The target is a DUF4325 domain-containing protein from Pseudomonadota.

Target sequence (residues cited without a prefix): MVEIVIDIAKDFSRAPAGRFVSDGPNSGERFREQFLLPALHNNQRMAINLDGTRGLGSSFLEEAFGGLNRAGFSRDILLKSLKLISRDSSLVSEIQSYWQ

Starting antibody Fv (heavy chain H:, light chain L:, each numbered sequentially): VH: QVQLVESGGGVVRPGRSLRLSCAASGFPFYRFGMNWVRQAPGKGLEWVAYIRFDGSKKYYRDSVKGRFTISRDDSKNTLYLQMNSLRTEDTAVYYCARSHLDFPGVSGLLRTLFVWGLGTTVTVSS VL: DIVMTQSPLSLSVTPGEPASISCRSSQSLVNSNGNNKLDWYLQKPGHSPQLLIYLGSSRYSGVPDRFSGSGSGTEYTLKISRVEAEDVGVYYCMQSLEFPLTFGQGTKLEIK

Computed backbone of the complex, before any changes:
């Protein structure tokens, strides 16, 4: 059951890049901190549209989504809370591979 | 960078009107609920008003209901506070503040004030 | 309206020593999901307020780990494990459970 949709391209950046805020304004850390963590702490479910950017690098994805696991959210919780939407199933598999 | 910059403050006599603006940048303004918070000289923080991301709900503290109107223009990334029938007790620094991402179809709000503006000063005196 | 009461209203601390600020609400701040709808803000001298802790215990981005929040129901505490000079300012709790949002009176923290 999907509560909300976050569209990375529309709501964050068409050119997400880098791992940390020191790498630039569209980093994985920034996306995690501004969009993902507050909603997860508030027990909200999200659908994340991964399509429409100029690309999603592994540094961005690991920091944004793997960083959730490091912040204390288990794989089971993340799978329940985050619905990943993409035409590229390998992208979804990559993101989920960062969770333990 | 996420930034909120208020303007429109000034010195006015009681009974007059002012319109405050809050220019937003660095985030998708149309997805976020917005607030006004004020602080009288030497006093604590006082929440004033809230507007939902889509403008469909507005809430006010009792002391300003009927006198103040919160509004937003998403095409200009700007939040407004129209203040009519001003009183001396409305004298304060006015901050705009962003809550978290508002969710379409769900109003389980995270009402935390994550980002604050710089403030604009309103002085109402005879 | 939910009344928020802070104590102490003023606190003078030797650098390197801990500090503790209490906040009590006139009714429970726990919502139906079990979340503590209580936030902490710091207003440094001459600056706008800034978020420290949200939902009782969640530290906001960039906030040092010497800041921690705890509590549930009607009683909440902000702790600073080792106070530094940059921590000077006025601390506010705020309930985020319902409108109107309401703040505590503030706690002014000063360095001895």
């Amino acid at each position: 059951m999907v509560e909300i949709v976050i569209d990375i391209a529309k709501d964050f950046s068409r050119a997400p890049a880098g791992r940390f805020v020191s790498d630039g304004p569209n980093s994985g850390e920034r996306f995690r901190e501004q969009f993902l963590l507050p909603a997860l702490h508030n027990n909200q479910r999200m659908a994340i549209n991964l399509d429409g950017t100029r690309g999603l690098g592994s540094s961005f994805l690991e920091e944004a989504f793997g960083g959730l696991n490091r912040a204390g959210f288990s794989r089971d919780i993340l799978l329940k809370s985050l619905k990943l939407i993409s035409r590229d199933s390998s992208l979804v598999s990559e993101i989920q591979s960062y969770w333990q | 960078q996420v930034q909120l910059v208020e303007s429109g403050g000034g010195v006015v006599r009681p009974g007059r009107s002012l319109r405050l603006s809050c220019a937003a940048s660095g985030f998708p303004f149309y997805r976020f609920g917005m607030n006004w918070v004020r602080q009288a000289p030497g006093k604590g923080l006082e929440w004033v008003a809230y507007i939902r991301f889509d403008g469909s709900k507005k809430y006010y503290r009792d002391s300003v209901k009927g006198r103040f109107t919160i509004s937003r223009d998403d095409s200009k990334n700007t939040l407004y506070l129209q203040m009519n029938s001003l009183r001396t007790e409305d004298t304060a620094v006015y901050y705009c503040a962003r809550s978290h991402l508002d969710f379409p179809g769900v109003s389980g709000l995270l009402r935390t004030l994550f980002v604050w503006g710089l403030g604009t000063t309103v002085t109402v005196s005879s | 309206d939910i009344v928020m009461t802070q104590s102490p209203l003023s606190l003078s601390v030797t650098p390197g020593e801990p500090a503790s600020i209490s906040c009590r609400s006139s009714q429970s701040l726990v919502n139906s999901n079990g979340n503590n709808k209580l936030d902490w803000y710091l207003q440094k001298p001459g600056h706008s307020p800034q978020l420290l802790i949200y939902l009782g215990s969640s530290r906001y981005s960039g906030v040092p780990d010497r800041f921690s929040g705890s509590g549930s129901g009607t009683e909440y505490t902000l702790k600073i494990s080792r106070v530094e000079a940059e921590d000077v300012g006025v601390y506010y709790c705020m309930q985020s459970l319902e409108f109107p949002l309401t703040f505590g009176q503030g706690t002014k923290l000063e360095i001895k």

All structures and binding effects are computed, not measured.

The first variant combines L:N35->H, at a residue hydrogen-bonded to N43, with L:Y54->I, at a framework tyrosine lying against P38 and H41. Predicted affinity is far lower, and the starting design remains the parent. No reliable pose emerges, so neither change can be singled out, although isoleucine may poorly replace a broad aromatic ring.

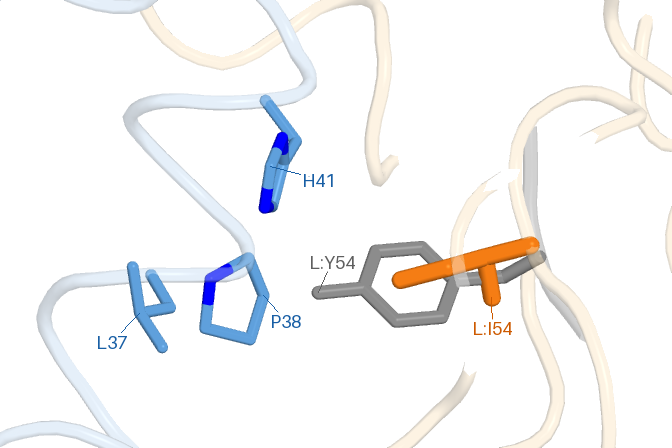
L:Y54->I laid onto the parent's pose, with the old side chain gray, the new one orange and target residues L37, P38 and H41 blue. Dashes in these pictures mark polar contacts in a single prediction; a bond that most other predictions lack is treated as absent in the text.

H:G26->E alters a CDR-H1 glycine that only grazes R30. Computed binding is essentially unchanged, and the change is set aside. The glutamate brushes R30 and Q34 without forming a salt bridge, probably too peripheral to matter.

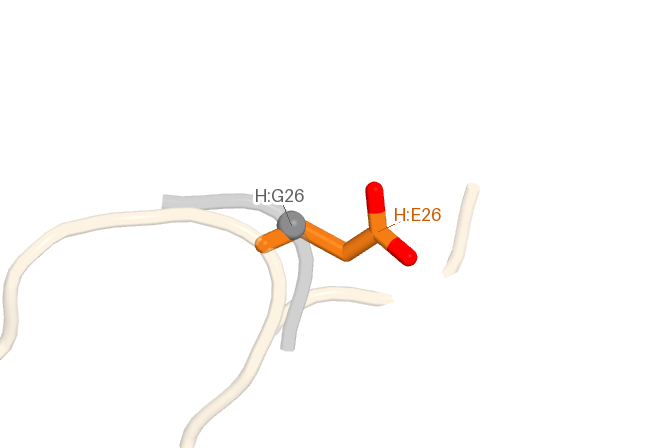
H:G26->E, with no target residue near enough to be drawn.

In CDR-H3, H:H100->V replaces a histidine resting on F35 and P38, while H:G108->Q replaces a glycine whose backbone hydrogen-bonds to N42. The variant comes out far behind in the prediction and is dropped. Its placement is uncertain; valine may be too short to cover the helical surface, but the glutamine could also be responsible.

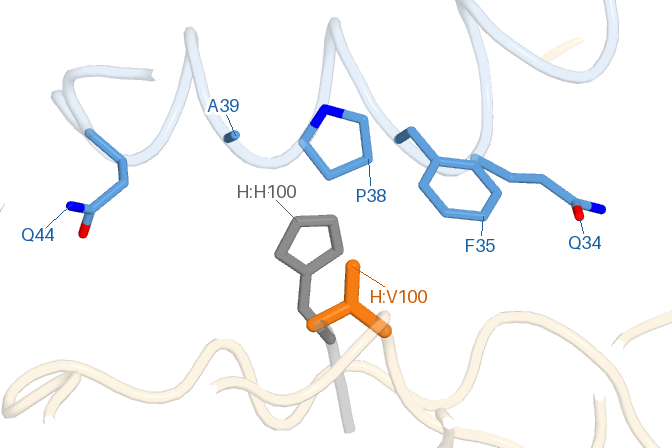
H:H100->V beside F35, P38 and A39.

H:F103->P removes a ring that contacts I4 and Q44, and H:P104->G removes a proline with no stable target contact. Predicted affinity is about level, so the parent stands. H:P103 meets the same two residues, H:G104 skims V2, and H:L101 gains I4, suggesting that an aromatic ring is dispensable here.

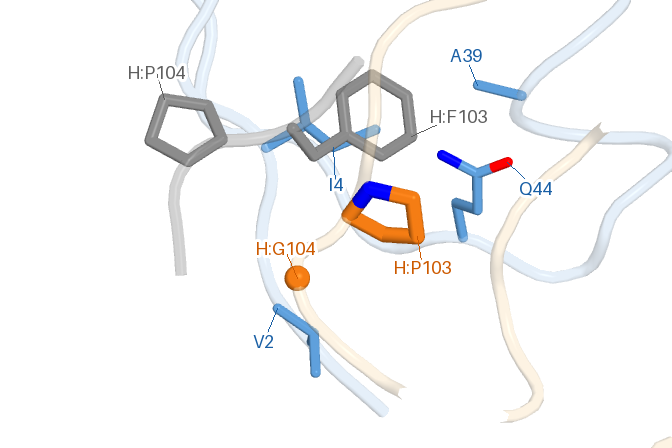
H:F103->P and H:P104->G near V2, I4 and Q44.

H:G108->N adds a side chain where the backbone bonds to N42, and L:S58->Y enlarges a CDR-L2 residue touching H41. Computed binding goes up, and this variant becomes the parent. H:N108 bonds through its backbone to N42 and Q44, and through its side chain to the N42 backbone, while L:Y58 lies against H41. H:L101 gains I4, and L:N35 exchanges its N43 bond for one to the H41 backbone and contact with N42. Added hydrogen bonding at the helix end and broader coverage of H41 may both contribute.

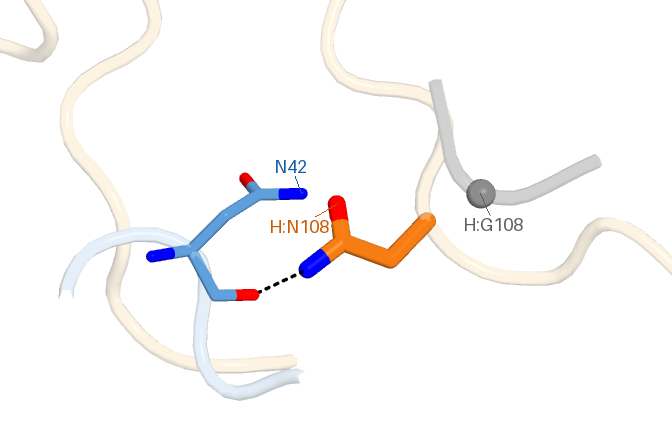
H:G108->N next to N42.

The next variant pairs H:P104->M, at a residue marginally touching V2, with L:L55->G, at a leucine packed against H41 and N42. It is inferior by the score and is discarded. Neither new residue keeps a steady contact, and L:N35 returns to N43, although H:H100 gains a bond to the F35 backbone. Losing the leucine's nonpolar cover is the likeliest cost.

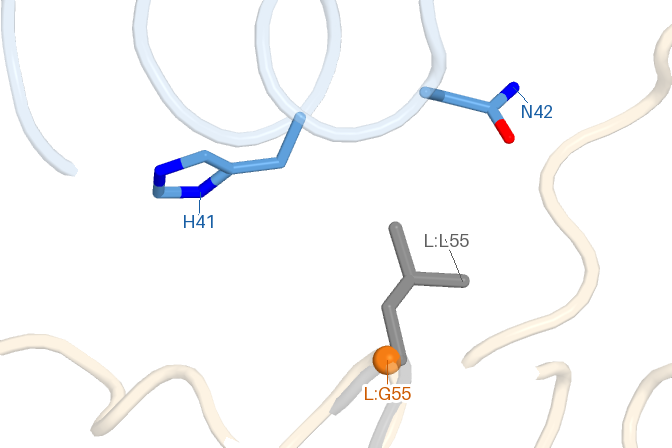
L:L55->G facing H41 and N42.

H:N108->S shortens the residue bonded to N42 and Q44, and L:Y58->R replaces the ring on H41. Together they are predicted to diminish binding, and neither is kept. H:S108 retains only the backbone bond to Q44, L:R58 still touches H41, and L:N35 again shifts to N43. A thinner network around N42 could explain the decline, as could loss of the ring.

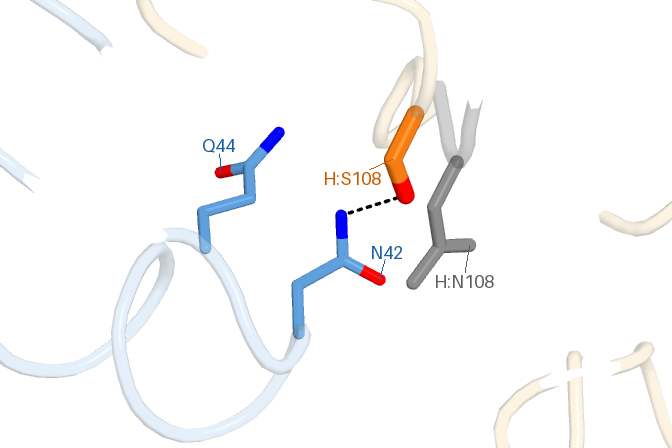
H:N108->S with N42 and Q44.

L:Y54->M and L:Y58->G exchange two tyrosines on H41, the former also hydrogen-bonded to it and touching P38. Computed binding goes down sharply, leaving the parent in place. The complex cannot be modelled with confidence, but the result suggests that H41 favors at least one aromatic neighbor.

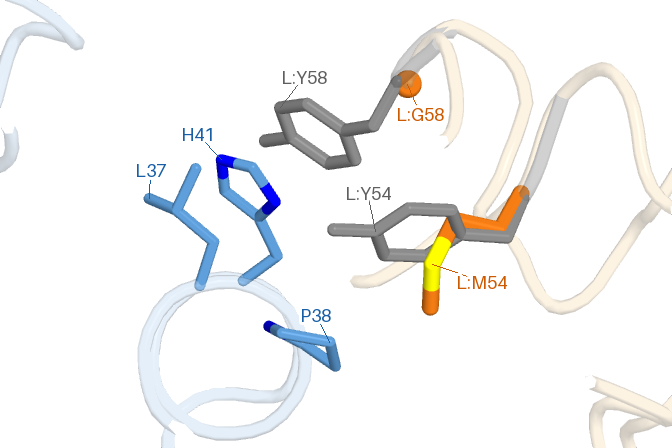
L:Y54->M and L:Y58->G laid onto the parent's pose, near L37, P38 and H41.

H:F103->S, made alone, replaces a phenylalanine that now rests on V2 and I4. Predicted affinity is higher, and the serine is carried forward. It hydrogen-bonds to the V5 backbone, while H:L101 loses contact with I4 and I6. Pairing a small polar group with the strand's backbone appears to be worth more than the hydrophobic contact surrendered.

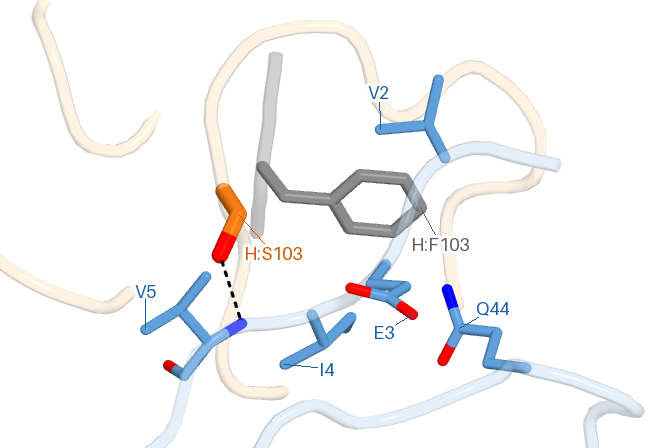
H:F103->S alongside V2, E3, I4 and V5.

L:N35->Y replaces the asparagine that bonds to the H41 backbone and touches N42; L:Y58->V takes a ring off H41. The pair is far inferior by the score and is rejected. With no dependable pose, crowding by the new tyrosine and reduced coverage by valine remain conjectures.

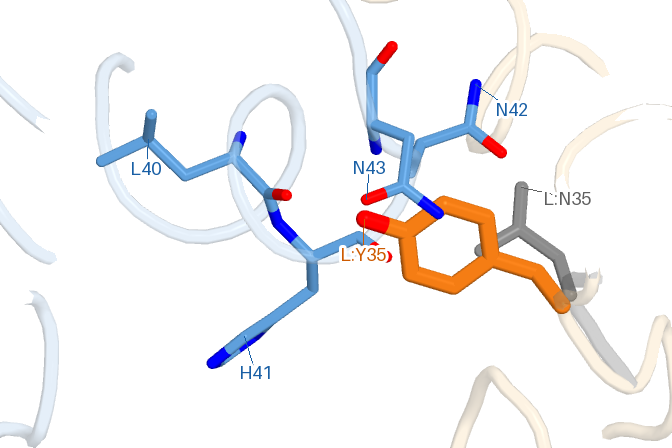
L:N35->Y laid onto the parent's pose, beside H41, N42 and N43.

H:V106->F enlarges a residue in glancing contact with V2, E3, I4 and Q44, while L:N35->M removes the amide beside H41 and N42. Predicted affinity is much lower, and the parent is retained. H:F106 leans on V2 and L:M35 on N42, but the bond to the H41 backbone disappears, as does that between H:S103 and V5. Nonpolar contact seemingly fails to repay these hydrogen bonds.

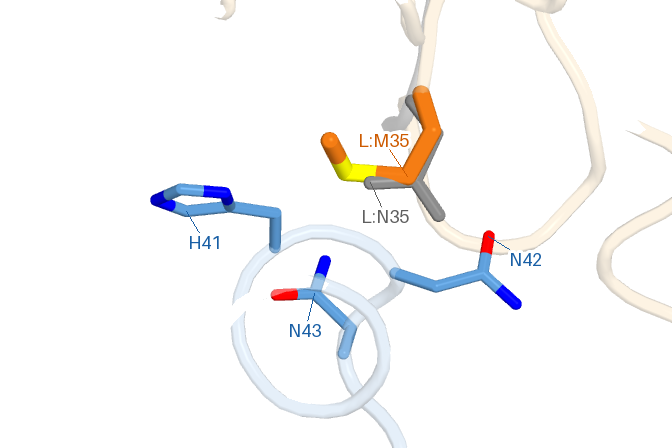
L:N35->M near H41, N42 and N43.

H:Y30->R changes a hydrogen-bond partner of D11, and H:L101->P changes a leucine lying on F35. This variant comes out behind in the prediction and is not adopted. H:R30 forms a salt bridge with D11, H:P101 contacts I6 and F35, and H:H100 bonds to the F35 backbone. These contacts do not explain the loss; proline may strain the loop.

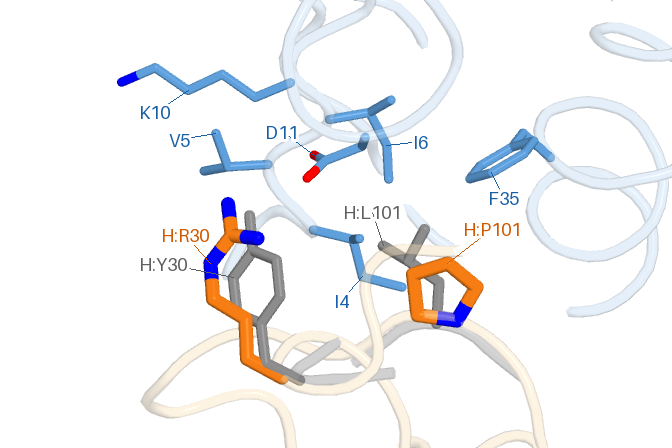
H:L101->P and H:Y30->R with I6, D11 and F35.

H:H100->F substitutes the ring over F35 and P38, and H:G105->N extends a residue that scarcely reaches V2. The combination is predicted to boost binding and becomes the parent. H:F100 covers A39 as well as F35 and P38, and H:N105 meets E3. H:L101 regains I4 and I6, while H:S103 moves its bond from the V5 backbone to that of E3. Phenylalanine plausibly suits this nonpolar patch better than histidine, though the two changes' effects cannot be separated.

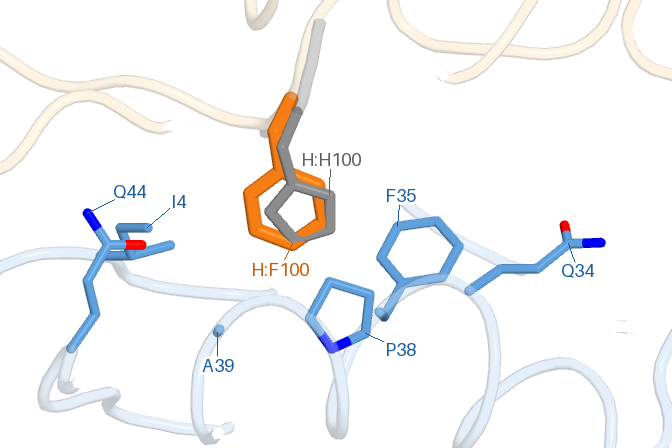
H:H100->F over F35, P38 and A39.

H:R31->E reverses the charge of a residue that salt-bridges D11 and bonds to the V5 backbone, and H:S103->N alters the partner of the E3 backbone. Computed binding hardly moves, and the parent stays. H:E31 pairs with K10 but sits near the like-charged D11, and H:N103 keeps the backbone bond. H:S107 gains bonds to E3 and L:S61 to E33, while H:V106 loses I4. Gains and losses probably cancel.

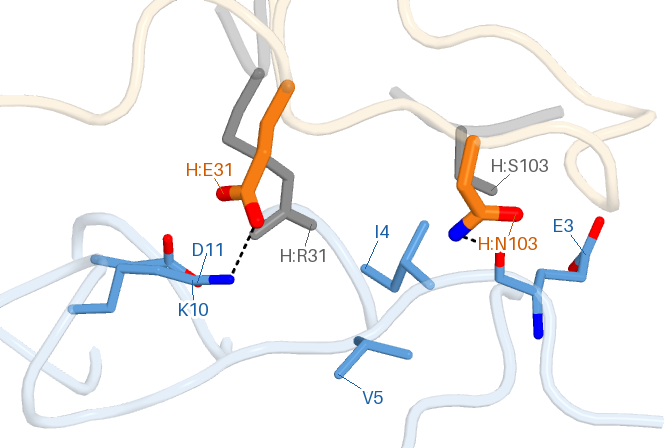
H:R31->E and H:S103->N near E3, V5, K10 and D11.

H:P28->A trims a proline resting on D11, and H:L109->E puts a charge at the fringe of N42. The prediction shows little difference, so neither change is taken up. H:A28 only brushes K10 and D11, H:E109 remains marginal, and H:L101 loses I4. Both changed positions appear to contribute little.

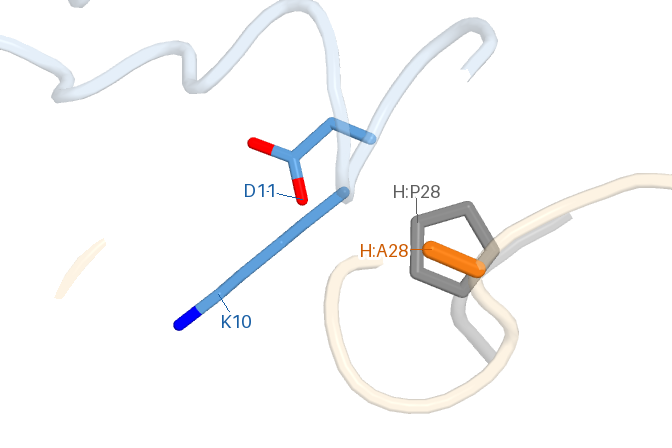
H:P28->A beside K10 and D11.

H:L109->N replaces the same leucine skirting N42, and L:Y58->L replaces the tyrosine against H41. Computed binding goes down, and the parent is kept. H:N109 grazes N42 and Q44, and L:L58 still meets H41. H:R31 gains packing with D11 and L:N33 with N43, but H:N105 loses E3 and H:V106 loses E3 and I4. The looser hold on the target's N-terminal segment or the missing ring may account for the drop.

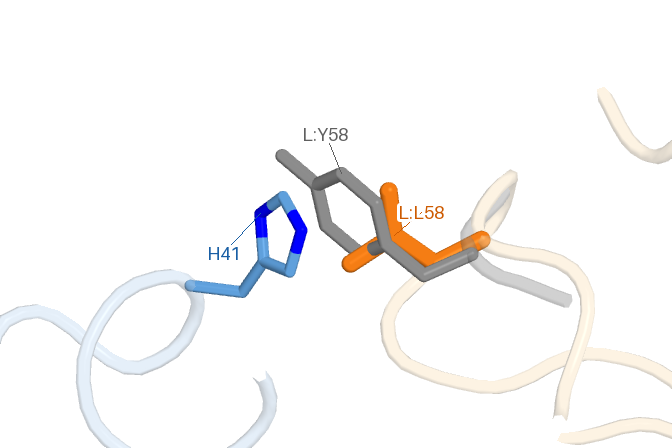
L:Y58->L against H41.

The best design overall carries H:H100->F, H:F103->S, H:G105->N, H:G108->N and L:S58->Y. It comes out far ahead of the starting design in the prediction, with a confidently modelled interface.

Final sequence: VH: QVQLVESGGGVVRPGRSLRLSCAASGFPFYRFGMNWVRQAPGKGLEWVAYIRFDGSKKYYRDSVKGRFTISRDDSKNTLYLQMNSLRTEDTAVYYCARSFLDSPNVSNLLRTLFVWGLGTTVTVSS VL: DIVMTQSPLSLSVTPGEPASISCRSSQSLVNSNGNNKLDWYLQKPGHSPQLLIYLGSYRYSGVPDRFSGSGSGTEYTLKISRVEAEDVGVYYCMQSLEFPLTFGQGTKLEIK

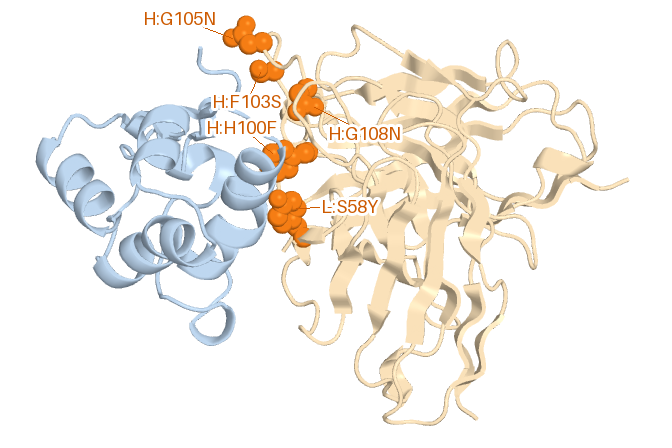
The whole final complex, with the target pale blue, the binder pale orange and side chains that differ from the start as orange spheres.

The predictions favor a binder that covers the target's F35–N42 helix and also reaches its N-terminal strand. The helical face around F35, P38 and A39 suits hydrophobic side chains, supplied by H:F100, H:L101, H:L110 and H:F114. H41 is best surrounded by the aromatic L:Y54 and L:Y58 and the aliphatic L:L55. The helix end and following loop, from H41 to Q44, call for hydrogen bonding, provided by the compact amides H:N108 and L:N35 together with L:K37. Along the N-terminal segment, a small polar residue such as H:S103 is preferred to phenylalanine, the only gain traced to a single change. H:N105 and H:V106 add packing there, and H:R31 links the V5 backbone with D11.

The predictions disfavor stripping rings or leucine from around H41, replacing L:N35 with bulkier residues, and placing valine at H:100 or proline at H:101, though each of these lessons rests on paired changes. Adding negative charge at the peripheral H:26 or H:109 brings no evident gain in computed binding.